Antibody substitutions against the bacterial UPF0235 protein FVE67_08905

Target sequence: MSAIKPHPEGTLLRIHVQPKARRTELAGSHGEALKIRVAAPALEGRANRALLEFLAQTLDLKKADLELLSGERSREKTVLIRGVSPEEVSRRLDLR

Starting Fv (heavy chain HC and light chain LC, each numbered sequentially): VH: EVQLVESGGGLVQPGGSLKLSCAASGFTINFYPMNWVRQAPGKGLEWVARIGGVGPPTDTYYADSVKDRFTISRDDSKNTAYLQMNNLKTEDTAVYYCARFNPKYGSKTAYWGQGTLVTVSS VL: QTVVTQEPSLTVSPGGTVTLTCGSSTGAVTDDHYPNWVQQKPGQAPRGLIGSTSNRYSGTPARFSGSLLGGKAALTLSGVQPEDEAEYYCLLGYGSIGVFGGGTKLTVL

A model of the two together, with the target as the first chain:
């Protein structure tokens, strides 16, 4: 899956963020990225924190297992998911 | 084992330029955020610059004191990060460390090199 | 303009407990500043201890803990050892940039 790629410590997840949503939720694909709506303004990293909290909850991981590797100031982001394989990430996100 | 080895320091006159290198081993540099942090003689640490991990996009960030004069970059084929320093000033005199850590978002490890000395003096 | 303030020096007895603090000139320190703590012993390179307020980096002894306390970031050392004598820096994030504090010299006597 183009949004999900291997990393030495686990899995890379490429994300397109839509901020200022009513609720934080998976919203399908945006090009080669996984689209996620985020219920937070795109201000001072609030959307980034909400995104990571959502991913931790959805993947049943601790927030410390996630790291935003790129896209701090962009809607296009790459997140490291530690200790979980690409296949298992796809399964936990219910992506086939 | 993870190692970071800085090089390229030396004596340079004010207004001059210098390019520092940070050779990484034990990991693929492209996968991780990399930082430069400096320490003037007898003084504390000052964060200088950061380059983000794999993109898109590749993010770069600079302290105000070096913005528009310094450029952080990396060459994945050489597994090396760089700091291009232009228009150097005497206050840029410091030991320059490279470090692998993300000062925000979830980092579980931090690795530091041993530093390289830059002296800006006429 | 933004200043990050730490105690210039502190003294603690071996086995004692000490708390180092890290304040911001912009107001209360929160998790959104992602406080980091860095140790540096004389003549050595810095060593990361804690990131994101309380997350110990790999290899950080359990006697080091991080928290938010009274509107500041805090590093608490419980059961201090002689080898903990060092300078300790906090790093706070402000948007895209980081600012180090001036450092705290911890003396163990």

Every structure, gain, loss and neutral result here is a computational estimate, not a measurement.

1. The first mutant is HC Val54Leu, in CDR-H2, where valine rests against target Leu12 and hydrogen-bonds through its backbone to Ser70. The result is a predicted loss. No reliable pose emerges, so crowding by the longer side chain is only a possible explanation.

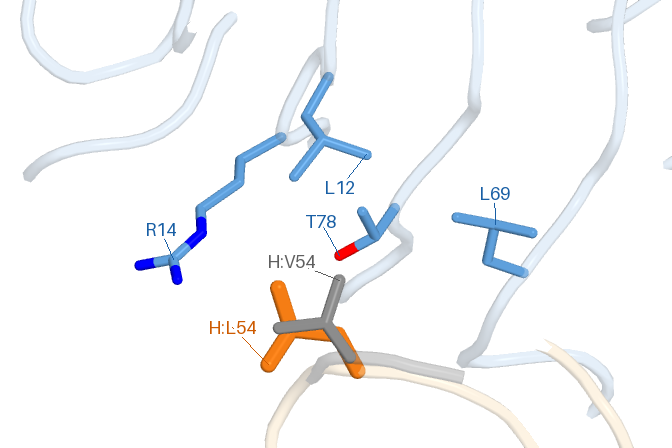
HC Val54Leu, with the old side chain gray, the new one orange, and target Leu12, Arg14, Leu69 and Thr78 blue. The close-ups each come from a single predicted structure, whose polar contacts are dashed; some don't hold up in repeat predictions, and the text doesn't count them.

2. HC Phe31Trp is paired with HC Val54Gly. Phe31, in CDR-H1, lies against target His7, Pro8 and Leu12. A large predicted gain follows, and both substitutions are carried forward. Tryptophan keeps those contacts. Glycine only grazes the target, but HC Gly55, Pro56 and Pro57 gain backbone hydrogen bonds to target Ser70 or Thr78, while HC Thr60 and Tyr61 lose contacts. Glycine may let the loop settle differently, although neither substitution is isolated.

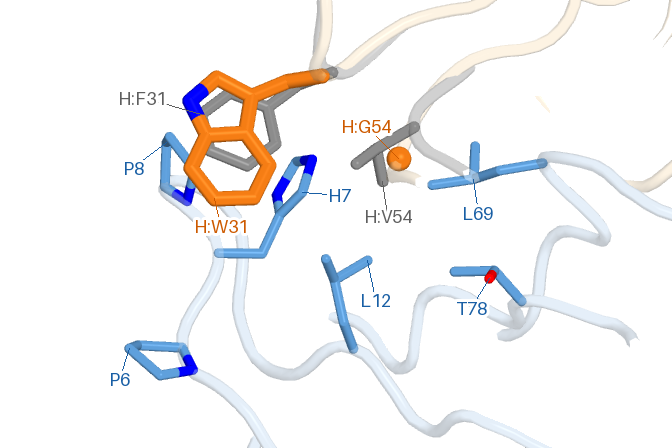
HC Phe31Trp and Val54Gly with target His7, Pro8, Leu12, Leu69 and Thr78.

3. HC Pro33Met replaces a contact with target Leu69, and LC Ser96Lys replaces a hydrogen bond to target Arg73. Against the best design so far, this is a predicted loss. Methionine scarcely reaches Leu69, and lysine lies against the similarly charged Arg73. Poorer packing and repulsion could both contribute.

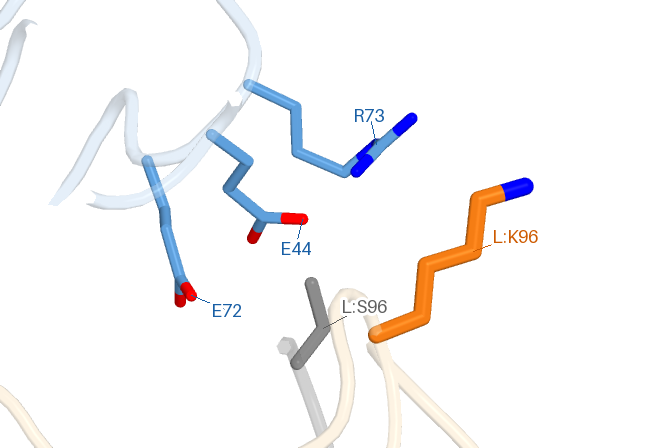
LC Ser96Lys with target Glu44, Glu72 and Arg73.

4. HC Gly106Asn adds a side chain in CDR-H3, where the backbone hydrogen-bonds to target Arg82. It brings a predicted gain and is kept. Asparagine preserves that bond, touches target Ala64 and hydrogen-bonds to the backbone of Lys63 and Leu66. Its amide probably helps by pairing with exposed backbone groups.

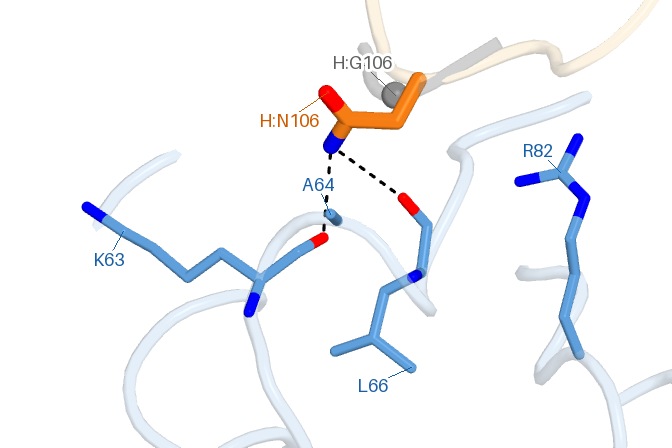
HC Gly106Asn with target Lys63, Ala64, Leu66 and Arg82.

5. This mutant combines HC Trp31Tyr and Gly54Arg. Tryptophan covers target His7, Pro8 and Leu12, while glycine skims Leu12, Leu69 and Thr78. The predicted loss is large. Tyrosine retains the contacts and arginine leans on Leu12, but HC Gly55 and Tyr61 lose hydrogen bonds to the target, suggesting a displaced CDR-H2.

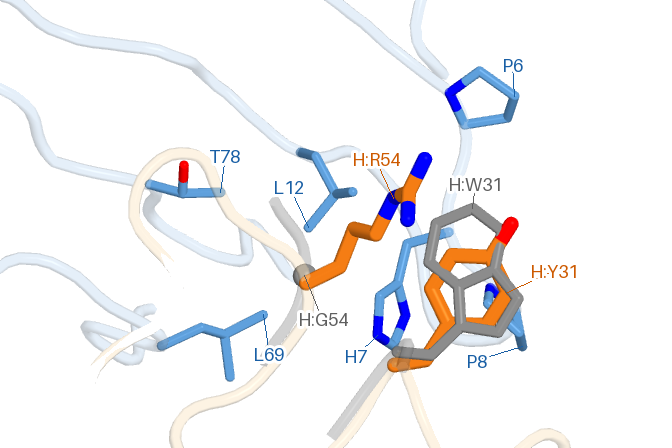
HC Trp31Tyr and Gly54Arg with target His7, Pro8, Leu12, Leu69 and Thr78.

6. HC Gly55Arg and Pro56Leu alter two residues whose backbones bond to target Ser70; the proline also contacts Arg14 and Thr78. Together they give a large predicted loss. Leucine still meets Arg14, but the new arginine hardly engages and HC Pro57 loses its packing. The loop's shape may depend on glycine's flexibility, proline's rigidity or both.

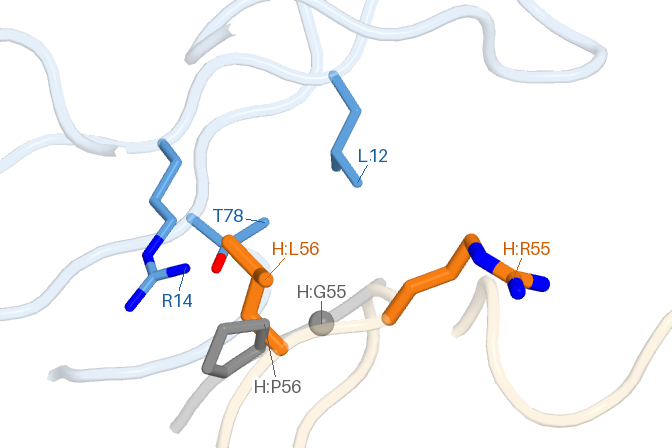
HC Gly55Arg and Pro56Leu with target Leu12, Arg14 and Thr78.

7. Next come HC Tyr32His and Gly53His. Tyrosine touches target His7 and hydrogen-bonds to Glu9, while glycine pairs backbone to backbone with target Leu69. A large loss is predicted. HC His53 bonds to target Ser70 and Thr78, but the backbone pairing disappears and HC His32 only brushes Glu9. The new bonds apparently cannot compensate.

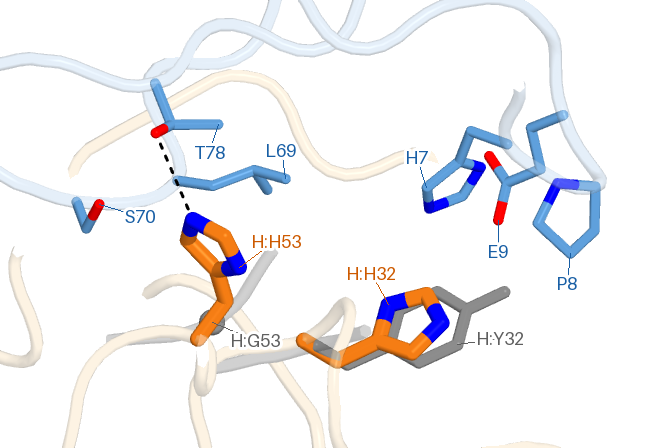
HC Tyr32His and Gly53His with target His7, Glu9, Leu69, Ser70 and Thr78.

8. HC Tyr105Val replaces a side chain that hydrogen-bonds to target Asn48 and sits against Leu52, Glu67, Leu68 and Glu72. This mutant shows a large predicted loss. Its placement is uncertain, but valine is probably too short to cover the two leucines.

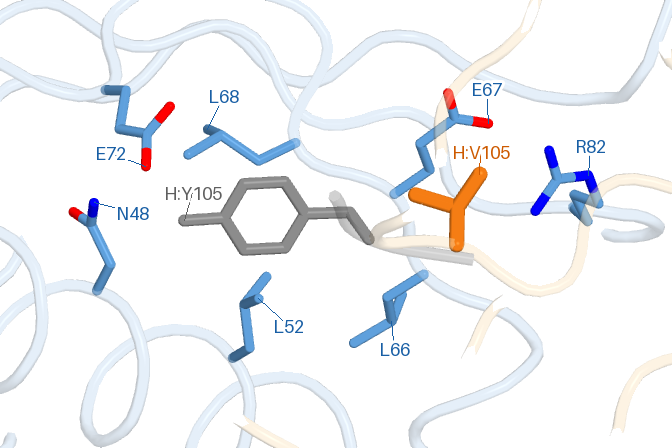
HC Tyr105Val overlaid on the earlier design's pose, with target Asn48, Leu52, Glu67, Leu68 and Glu72.

9. HC Trp31Tyr returns, now with LC Gly95Ser. Tryptophan contacts target His7, Pro8 and Leu12, and glycine lightly touches Glu44 and Glu72. The pair yields a predicted gain and becomes the best design so far. Tyrosine keeps the same partners and serine merely grazes target Arg73, so the contacts do not explain the gain. Tyrosine's acceptability here points toward HC Arg54 as the problem in mutant 5.

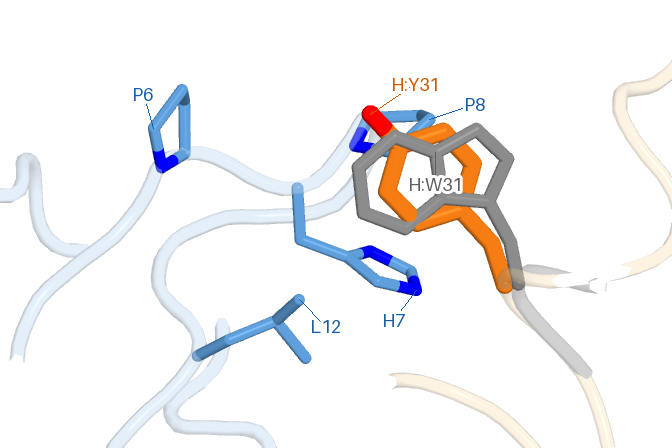
HC Trp31Tyr with target Pro6, His7, Pro8 and Leu12.

10. HC Gly53Asp accompanies HC Ser107Trp. The glycine backbone bonds to target Leu69 and Ser70, while serine sits at the fringe of Glu67 and Arg82. The outcome is a large predicted loss. Aspartate touches Leu69 without those bonds, HC Gly55 and Pro56 each lose a bond, and tryptophan finds no lasting partner. A side chain at HC 53 may disrupt the close backbone approach.

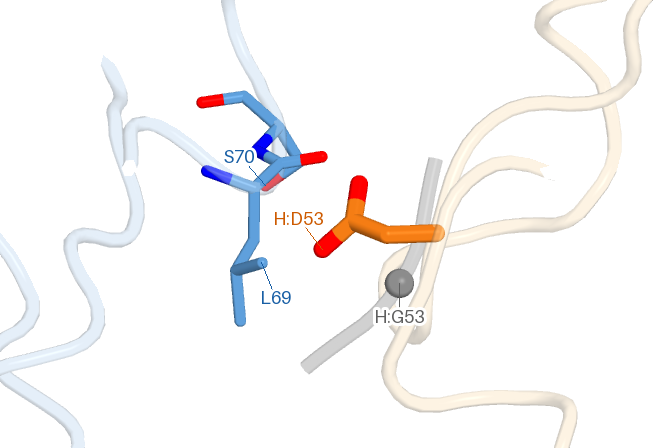
HC Gly53Asp with target Leu69 and Ser70.

11. HC Tyr31Met and Pro57Lys replace two rings, the first against target His7, Pro8 and Leu12, the second against Ser70, Gly71 and Glu76. A predicted loss results. Methionine misses Pro8, lysine makes little contact, and several CDR-H2 bonds to Ser70 vanish. These changes seem to outweigh a salt bridge gained between HC Arg100 and target Glu9.

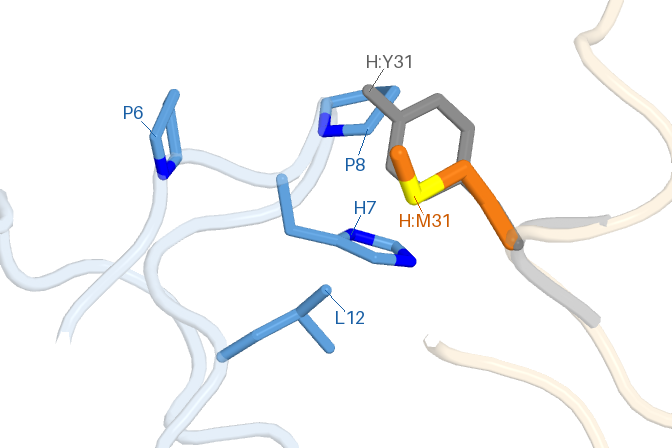
HC Tyr31Met with target Pro6, His7, Pro8 and Leu12.

12. HC Gly54Phe is combined with HC Asn102Val. Glycine skims target Leu12, Leu69 and Thr78; asparagine hydrogen-bonds to target Glu67 and the Leu68 backbone. The mutant suffers a large predicted loss and has no dependable pose. Phenylalanine could crowd CDR-H2, and valine cannot supply the amide's hydrogen bonds.

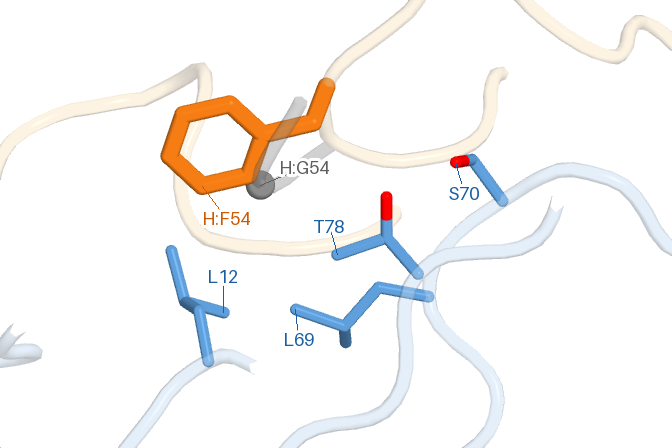
HC Gly54Phe with target Leu12, Leu69, Ser70 and Thr78.

13. The substitutions are HC Asp59Gln and LC Ser95Tyr. Aspartate touches target Ser70 and bonds to the backbone of Gly71 and Glu72, while serine just reaches Arg73. They produce a large predicted loss. The complex cannot be modelled confidently; glutamine may fit the backbone site poorly, or tyrosine may be too bulky.

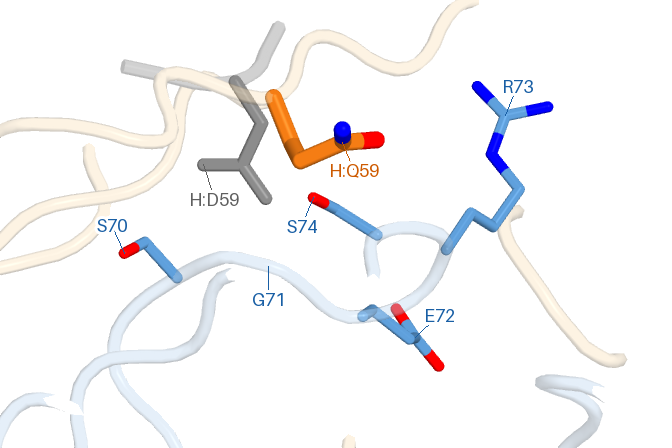
HC Asp59Gln with target Ser70, Gly71, Glu72, Arg73 and Ser74.

14. HC Tyr105Phe removes the hydroxyl from a ring that now rests on target Leu52, Glu67 and Leu68. The predicted effect is about neutral, and tyrosine stays. Phenylalanine covers both leucines and touches target Glu72. Taken with mutant 8, this suggests that the ring matters more than its hydroxyl.

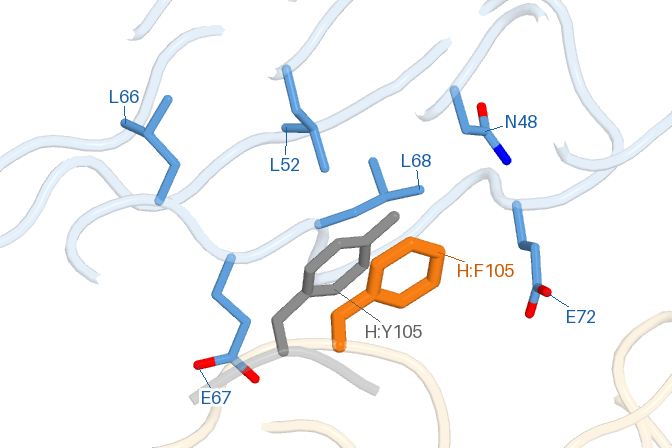
HC Tyr105Phe with target Asn48, Leu52, Glu67, Leu68 and Glu72.

15. HC Asn102Met and Lys104Gln change residues that respectively hydrogen-bond to target Glu67 and Leu68 and form a salt bridge with Glu72. The prediction is a loss. Methionine touches Glu67 without bonding, glutamine hardly meets Glu72, and contacts with target Arg82 also go. This acidic stretch probably prefers hydrogen-bond donors and a positive charge.

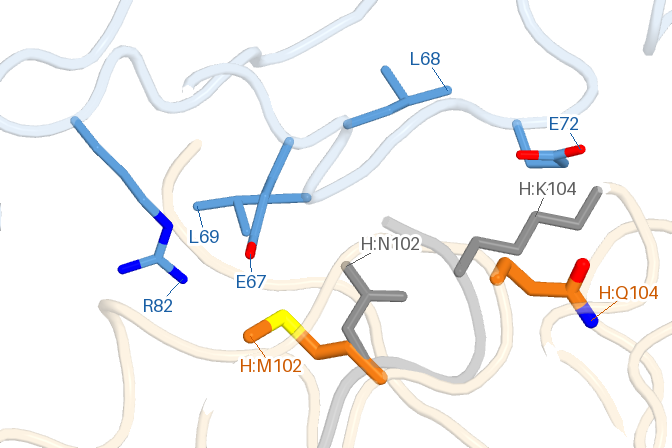
HC Asn102Met and Lys104Gln with target Glu67, Leu68, Glu72 and Arg82.

16. HC Gly54Phe is now paired with HC Ser107Asp. Both old residues make only glancing contacts, glycine with target Leu12, Leu69 and Thr78, and serine with Glu67 and Arg82. A large predicted loss follows, with no trustworthy pose. Phenylalanine is shared with mutant 12, making its bulk a suspect, though aspartate might also repel Glu67.

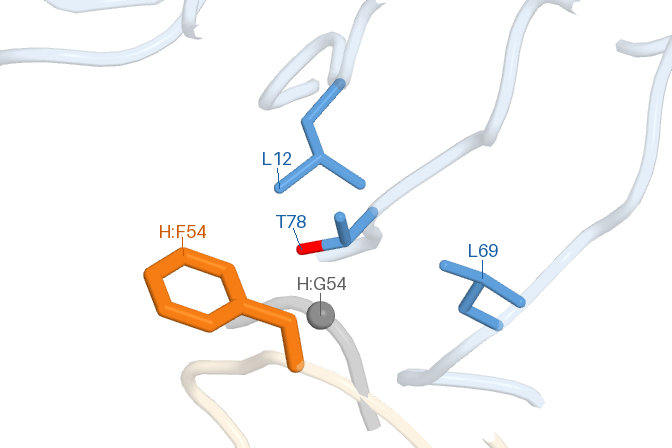
HC Gly54Phe with target Leu12, Leu69 and Thr78.

17. HC Asp59Ser shortens the residue bonded to the backbone of target Gly71 and Glu72, while HC Ser107His enlarges the one bordering Glu67 and Arg82. This amounts to a large predicted loss. Neither new residue holds a stable contact, and contacts shift across CDR-H1 and CDR-H2. Losing the aspartate anchor is a plausible cause, but it is not isolated.

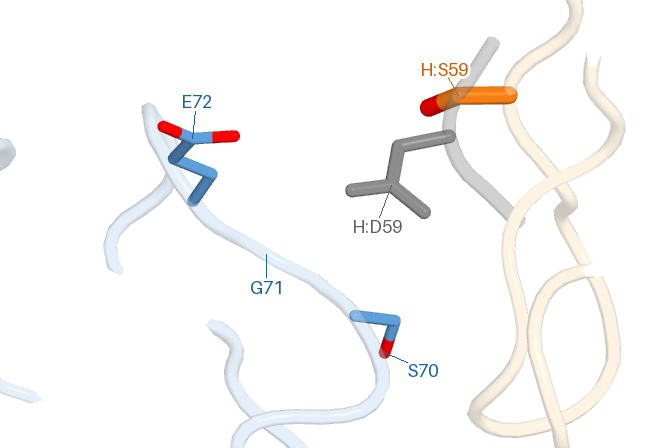
HC Asp59Ser with target Ser70, Gly71 and Glu72.

18. HC Gly54Arg is made alone, at the glycine that skims target Leu12, Leu69 and Thr78. It causes a large predicted loss. Arginine contacts Leu12 and bonds through its backbone to target Ser70, but HC Gly53 and Gly55 lose their own bonds to Ser70. This substitution could account for mutant 5 by itself, probably by distorting the loop.

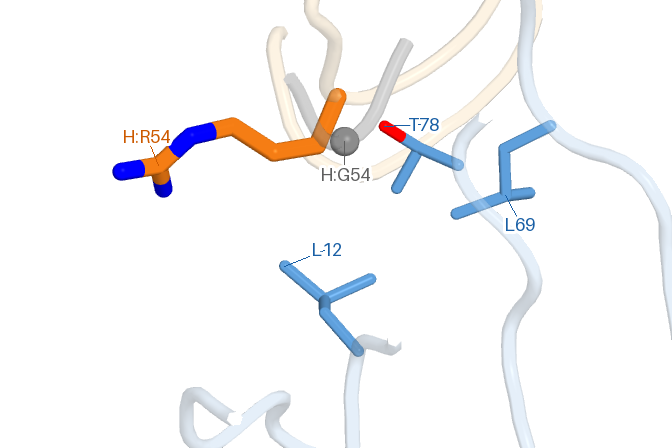
HC Gly54Arg with target Leu12, Leu69 and Thr78.

The best design overall is mutant 9, carrying HC Phe31Tyr, Val54Gly and Gly106Asn with LC Gly95Ser. It shows a large predicted gain over the start, and its interface is modelled with confidence.

Final sequence: VH: EVQLVESGGGLVQPGGSLKLSCAASGFTINYYPMNWVRQAPGKGLEWVARIGGGGPPTDTYYADSVKDRFTISRDDSKNTAYLQMNNLKTEDTAVYYCARFNPKYNSKTAYWGQGTLVTVSS VL: QTVVTQEPSLTVSPGGTVTLTCGSSTGAVTDDHYPNWVQQKPGQAPRGLIGSTSNRYSGTPARFSGSLLGGKAALTLSGVQPEDEAEYYCLLGYSSIGVFGGGTKLTVL

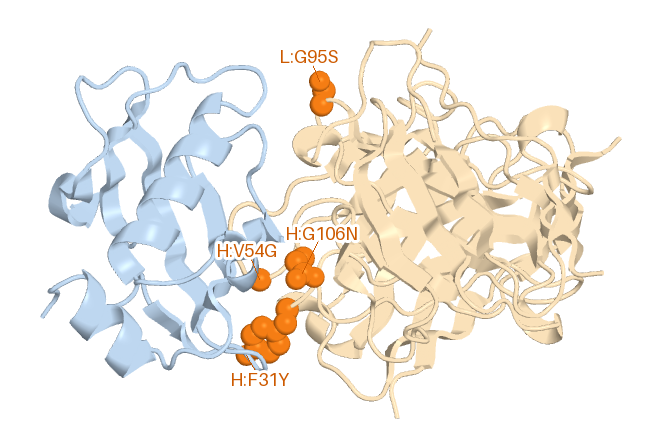
The final complex, with the target pale blue, the binder pale orange and side chains that differ from the start as orange spheres.

The predictions favor a binder whose CDR-H2 backbone lies closely along target Leu69 to Glu72. That means glycines at HC 53 to 55, prolines at HC 56 and 57, and aspartate at HC 59 to accept backbone hydrogen bonds. The evidence is clearest at HC 54, since the other positions change only in paired substitutions.

They also favor aromatic rings at HC 31, over target His7, Pro8 and Leu12, and at HC 105, where tyrosine or phenylalanine covers target Leu52 and Leu68. Polar support comes from HC Asn102 at target Glu67, HC Arg50 and Lys104 at target Glu72, and HC Asn106 near target Ala64 and Arg82. The changes to avoid, on these predictions, are bulk in the glycine stretch, a small side chain at HC 105, removal of partners for the target's glutamates and, more tentatively, positive charge beside target Arg73.